The target is the coenzyme PQQ synthesis protein D (PqqD) from Bacteria, and the binder is a nanobody.

Target sequence: MPTSNQEVLSIVFRILEGLEYEVSPEGIVTILEKQEHKVQKFFRRLRFNIPKYKRISLDEYGSYIFLQIDGMKTVKDIGEKLEAKYGDKAQPLYERLLLFLNHIEVNCHYIEKINF

Starting nanobody sequence: EVQLVESGGGLVQPGGSLRLSCAASGRISSTFKFGWFRQAPGKGRELVASIDWGDGETYYPDSVEGRFTISRDNAKRMVYLQMNSLRAEDTAVYYCAAYRHSPRGGGKTYWGQGTQVTVSS

Structures and binding effects alike are computed here; none has been measured.

In trial 1 the swaps K33T and S102N are examined, and predicted binding to the target is diminished by them. Binder residues are numbered sequentially along the chain, so K33 falls near the end of CDR1 and S102 in the middle of CDR3. Neither the current lead nor the variant has a pose the modelling is sure of, so no contact can be compared. T33 is shorter than lysine and uncharged, and the lost positive charge may be what costs; N102 stays polar and is only a little larger. The current lead is kept.

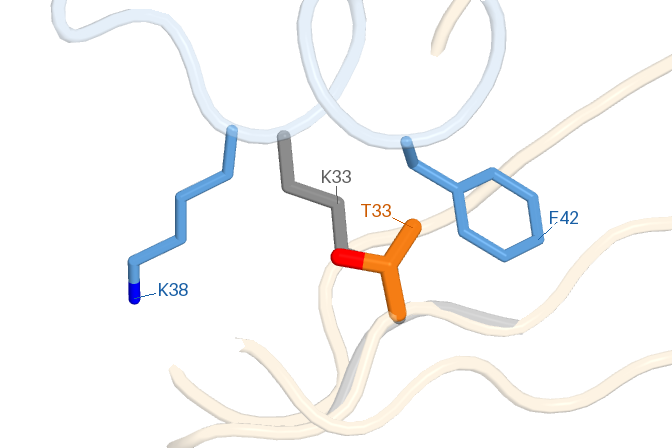
K33T in close-up, the old side chain in gray, the new one in orange and the target's K38 and F42 in blue, with the old binder laid onto the new pose. Throughout, dashed lines are the polar contacts of just the one model drawn; the text follows the consensus of the predictions, so the two can differ.

For the variant of trial 2, H101D with G105Y, the computed strength of binding shrinks. Both positions are in CDR3, and again the models leave their contacts open before and after. D101 introduces a negative charge, while Y105 puts a large aromatic side chain where glycine has none. That added bulk may be poorly tolerated in the loop, but the two swaps come together and cannot be told apart. The current lead stays as it was.

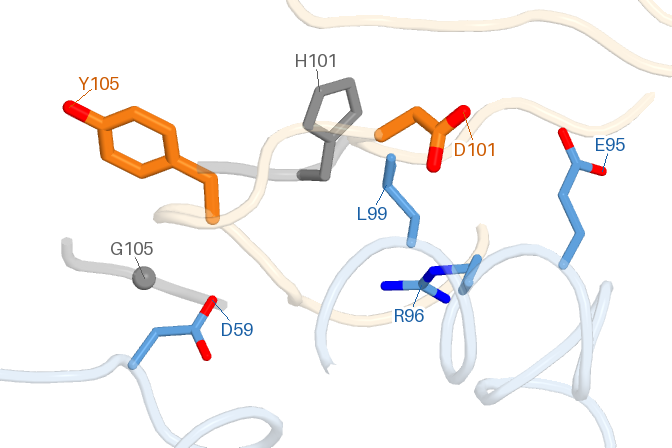
H101D and G105Y in close-up, with the target's D59, E95, R96 and L99, the old binder laid onto the new pose.

What Y59H and Y99R do to binding in trial 3, relative to the current lead, is predicted to be a reduction. Y59 lies at the end of CDR2 and Y99 at the start of CDR3. Without a dependable pose on either side of the comparison, only the chemistry can be discussed: H59 is a smaller, more polar ring, and R99 exchanges an aromatic side chain for a long, positively charged one. Either change may be unwelcome, and the pair does not show which. Neither is carried forward.

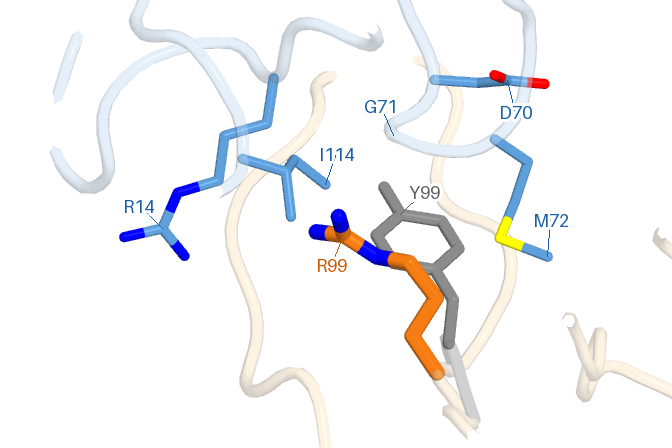
Y99R in close-up, with the target's R14, D70, G71, M72 and I114, the old binder laid onto the new pose.

Relative to the current lead, the swaps of trial 4, F34Y and G106Q, make the nanobody a poorer predicted binder of the target. F34, in CDR1, gains only a hydroxyl group as Y34. G106, in CDR3, changes more, from no side chain to a long polar one, and that may restrict the loop. The contacts are undetermined for both designs, so this remains a guess from size alone. The current lead is unchanged.

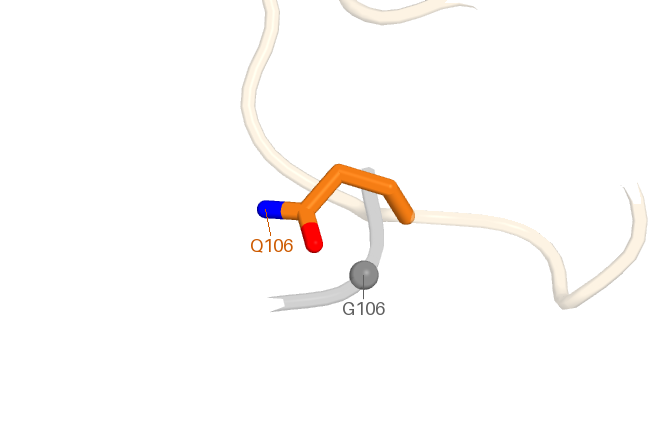
G106Q in close-up, the old binder laid onto the new pose; no target residue is close enough to be drawn.

In trial 5, G106F and G107S are examined together, and predicted binding is diminished by them. These neighbors belong to a run of three glycines in CDR3. F106 is large and aromatic, S107 small and polar, and both take away some of glycine's flexibility, which may be the cost. No trustworthy contacts are available to test the idea. The glycines stay.

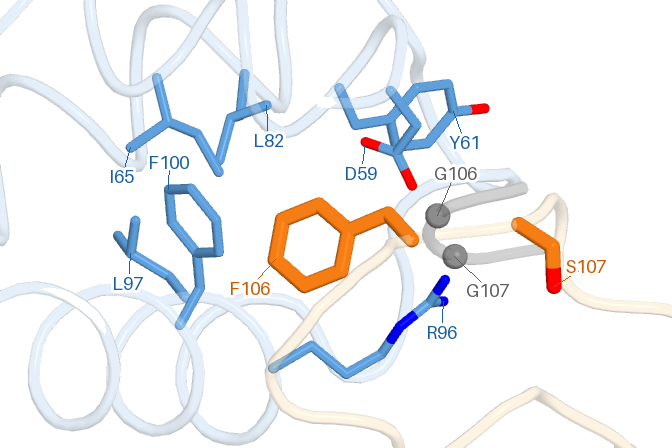
G106F and G107S in close-up, with the target's D59, Y61, I65, L82, R96, L97 and F100, the old binder laid onto the new pose.

For the variant of trial 6, Y99F with S102T, the predicted strength of binding persists at about the same level. Y99F removes a single hydroxyl group and S102T adds a single methyl group, both in CDR3. Such small changes fit a small effect, although the poses are too uncertain to show what either residue touches. With nothing gained, the current lead is retained.

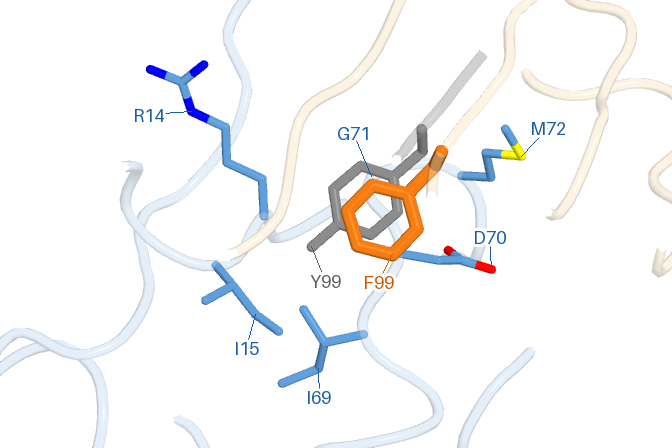
Y99F in close-up, with the target's R14, I15, I69, D70, G71 and M72.

What Y59Q and H101Q do to binding in trial 7, relative to the current lead, is predicted to be a large improvement. The earlier contacts are unknown, but the new ones can be read. Q101 rests against the target's I15 and hydrogen-bonds to its Y21, while Q59 makes only slight contact with the target's M72, K73, D77 and K81. Glutamine is neutral and polar with a fairly long side chain, which plausibly suits position 101, beside both a greasy residue and a tyrosine. The share due to each swap is not isolated. Both are carried forward, and this design becomes the current lead.

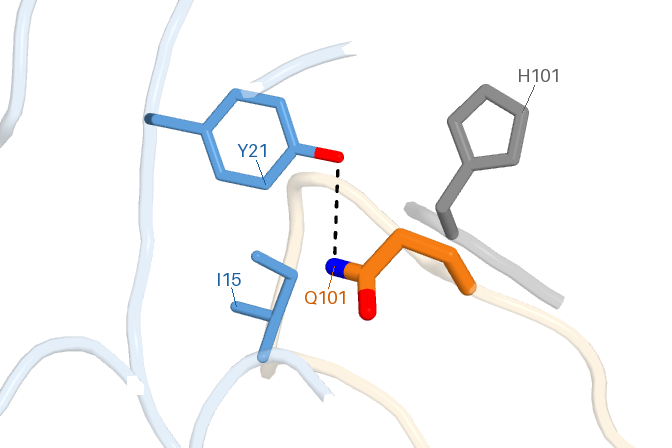
H101Q in close-up, with the target's I15 and Y21.

Relative to the current lead, G105A and T109F in trial 8 make the nanobody a better predicted binder of the target. In CDR3, G105 pairs backbone to backbone with the target's G18 and L19; A105 keeps the link to G18 only. T109 touches the target's R14 and I114 lightly, whereas F109 lies firmly against R14, G71, M72 and I114. The larger aromatic surface probably helps beside M72 and I114. Elsewhere, G107 gains a backbone hydrogen bond with the target's L16, and Q101 loses its bond to Y21. Both swaps are carried forward into a new current lead.

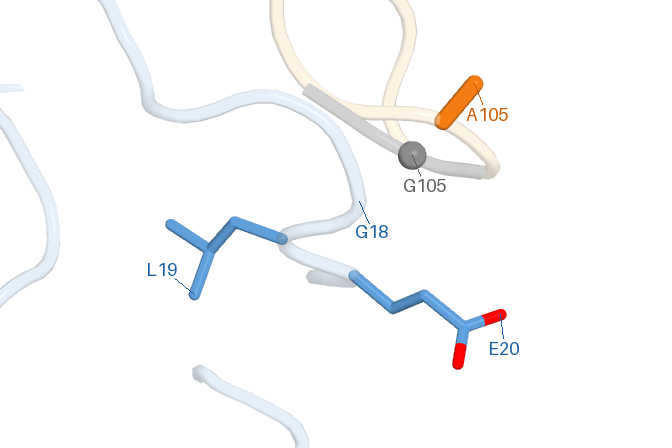
G105A in close-up, with the target's G18, L19 and E20.

In trial 9, S102Q and K108R are examined, and predicted binding is diminished by them. K108 forms a salt bridge with the target's E17, and R108 preserves it, as expected when one positive charge replaces another. S102 lightly touches the target's L19 and Y21; Q102 keeps only Y21. Nearby, Q101 exchanges its hydrogen bond to the backbone of the target's I69 for one to Y21. These modest shifts do not clearly explain the loss. The current lead stands.

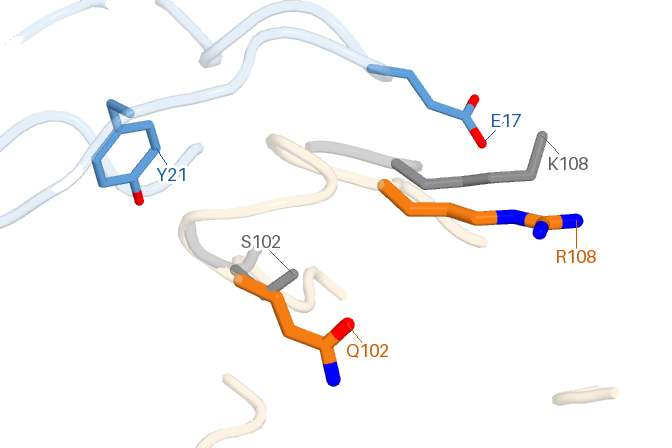
K108R and S102Q in close-up, with the target's E17 and Y21.

For the variant of trial 10, Y99L with K108R, the computed strength of binding shrinks by a large margin. In the current lead, Y99 lies against the target's R14, D70 and G71 and hydrogen-bonds to the backbone of I15. L99 keeps only the contact with D70. R108 still holds E17, but G107 loses its backbone bonds to the target's L16 and E17. Leucine's side chain cannot hydrogen-bond, a likely part of the cost, though K108R is also present. Neither swap is kept.

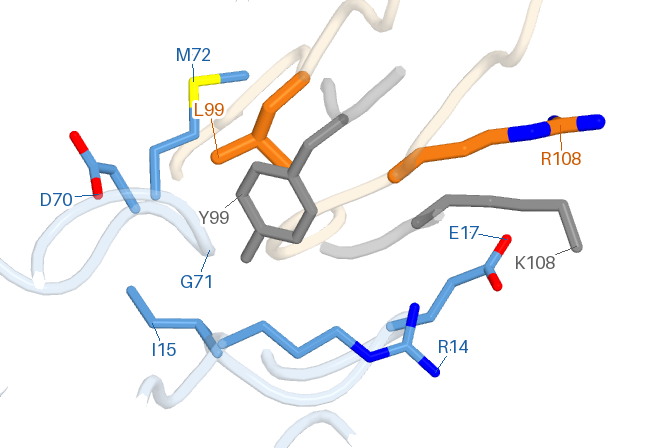
Y99L and K108R in close-up, with the target's R14, I15, E17, D70, G71 and M72.

What Q59Y and R104K do to binding in trial 11, relative to the current lead, is predicted to be a large reduction. Y59 looks stronger locally: where Q59 only grazes the target's M72, K73 and D77, tyrosine lies against D77 and hydrogen-bonds to it. K104, like R104, has only light contact near the target's E20. Meanwhile L47 loses the target's V12, S50 loses M72, and F37 moves from I114 to F116. The bulkier Y59 may disturb these neighbors, offsetting its own gain. The current lead remains.

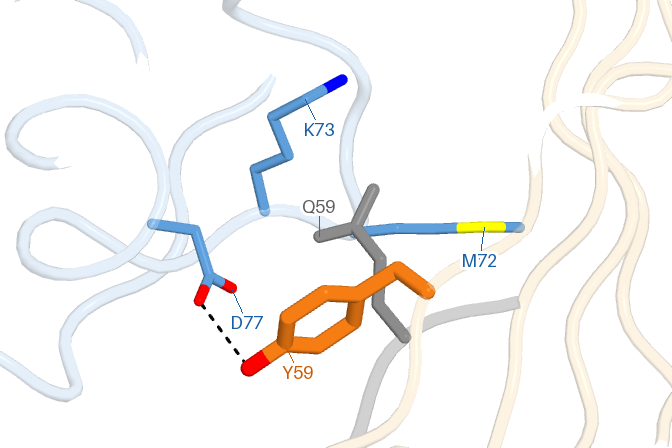
Q59Y in close-up, with the target's M72, K73 and D77.

Relative to the current lead, F34L and G35L in trial 12 make the nanobody a far poorer predicted binder of the target. F34 and G35, at the end of CDR1, both touch the target's M72 lightly. With leucine at both positions, the model no longer settles on a reliable pose, so the new contacts are unknown. L35 adds bulk where there was none, a plausible source of trouble, but L34 changes too. Both swaps are dropped.

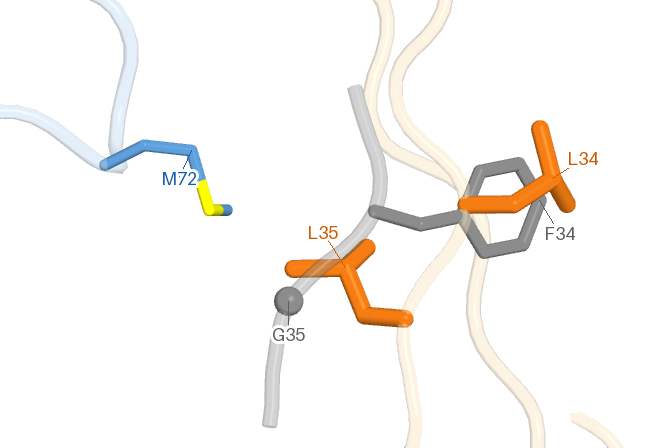
G35L and F34L in close-up, with the target's M72.

In trial 13, Y99R and R104K are examined, and predicted binding is strongly diminished by them. Y99 has its contacts with the target's R14, D70 and G71 and its bond to the I15 backbone; R104 only skims E20. In the variant, confidence in the pose is lost and neither residue's contacts can be read. R99 would bring a positive charge to a site where Y99 lies against the positively charged R14, so repulsion is a reasonable suspicion. The current lead is retained.

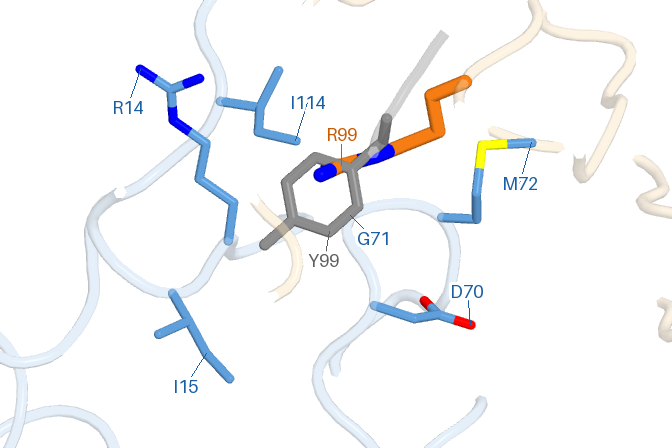
Y99R in close-up, with the target's R14, I15, D70, G71, M72 and I114.

For the variant of trial 14, F34R with S102I, the predicted strength of binding shrinks. R34 touches the target's M72 as lightly as F34 does, and I102 keeps a slight contact with Y21 but loses L19. Q101 again trades the I69 backbone for Y21, and the binder's R104 gains a salt bridge with the target's E22. Even that added charge pairing does not bring a better result, and the contacts do not say why. Nothing is carried forward.

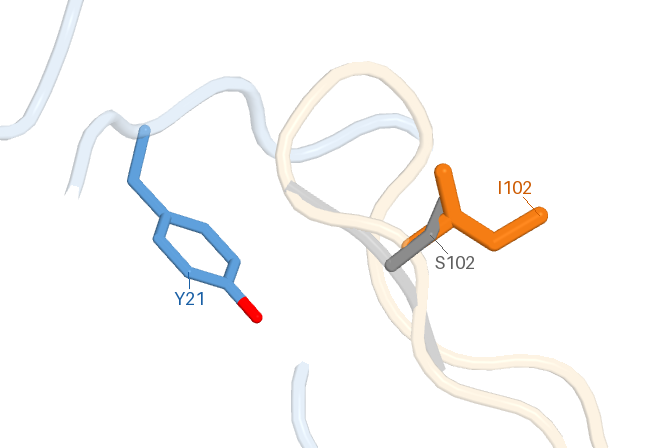
S102I in close-up, with the target's Y21.

What Q59Y and Q101N do to binding in trial 15, relative to the current lead, is predicted to be a reduction. Y59 again bonds to the target's D77, and again L47 loses V12, S50 loses M72 and F37 shifts from I114 to F116. N101 still rests against I15 but bonds to Y21 instead of the I69 backbone. Asparagine is shorter than glutamine, which may explain the lost reach to I69. The current lead is kept.

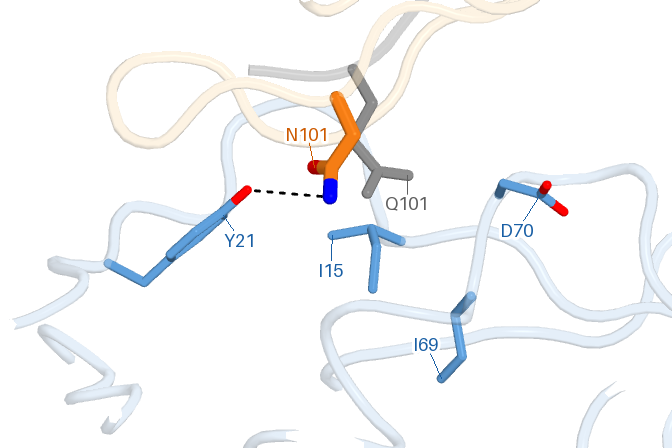
Q101N in close-up, with the target's I15, Y21, I69 and D70.

Relative to the current lead, S29D and Y99N in trial 16 make the nanobody a better predicted binder of the target. Position 29, in CDR1, has no steady contact with the target before or after. N99 gives up tyrosine's broad contacts with R14, D70 and G71 and its bond to the I15 backbone, and its side chain hydrogen-bonds to the backbone of D70 instead. A compact polar group may suit this spot better than a large ring. Elsewhere, the backbone of R45 gains a bond to the target's N115, Q59 settles against K73, and K33 loses M72. Both swaps are carried forward.

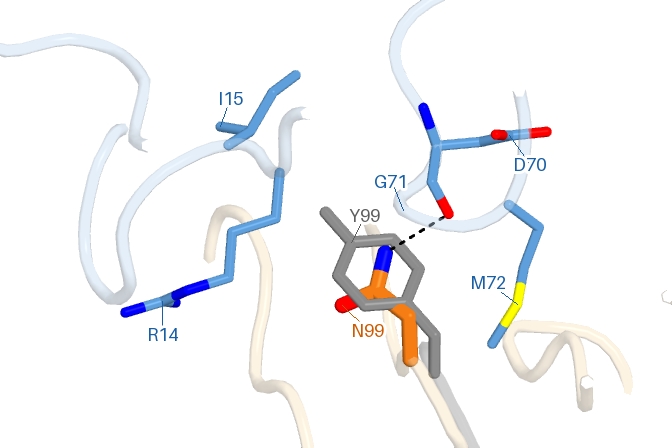
Y99N in close-up, with the target's R14, I15, D70, G71 and M72.

This last design is the overall best, predicted to bind far better than the starting nanobody and modelled with a confident interface.

Final nanobody sequence: EVQLVESGGGLVQPGGSLRLSCAASGRIDSTFKFGWFRQAPGKGRELVASIDWGDGETQYPDSVEGRFTISRDNAKRMVYLQMNSLRAEDTAVYYCAANRQSPRAGGKFYWGQGTQVTVSS

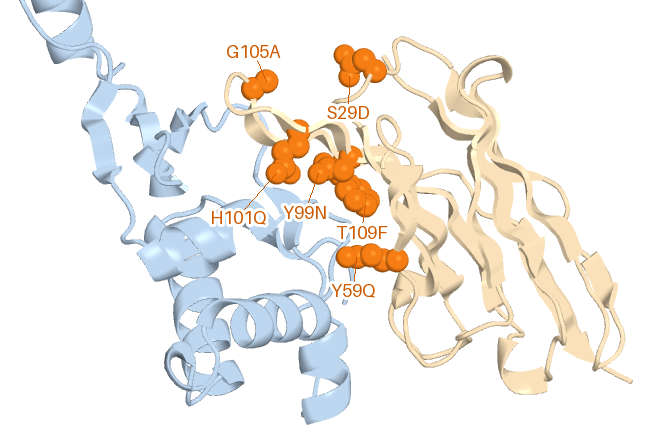
The whole final complex, with the target in pale blue, the binder in pale orange and the side chains that differ from the start as orange spheres.

The predictions favor a binder whose CDR3 lines up with the target's stretch from I15 to Y21. Binder residues 103, 105, 106 and 107 do this through their backbones, so small residues are the safer choice at 105 to 107; the bulky swaps tried at 105 and 106 all fare worse, though always in pairs. Position 108 needs a positive charge for the target's E17, and lysine is the safer choice, since arginine keeps the salt bridge but appears only in losing pairs. Position 101 favors glutamine, long enough to rest on I15 and reach the I69 backbone.

Position 109 favors a large aromatic side chain against R14, G71, M72 and I114, supported by the binder's F37, L47 and W111 on the same greasy patch. Position 99 favors a compact side chain that can hydrogen-bond to the D70 backbone; arginine loses both times it is tried, and leucine loses heavily in its one pair. K33 pairs with D70, despite sitting close to K73, and D62 pairs with K76, so these charges are worth keeping.

At position 59, glutamine is favored over tyrosine, whose bond to D77 twice accompanies lost contacts elsewhere and a worse result. Every swap tried at F34 or G35 also loses, always in company, so caution there is sensible. The broader lesson is that one attractive new contact does not guarantee a better predicted binder if the rest of the interface shifts to make it.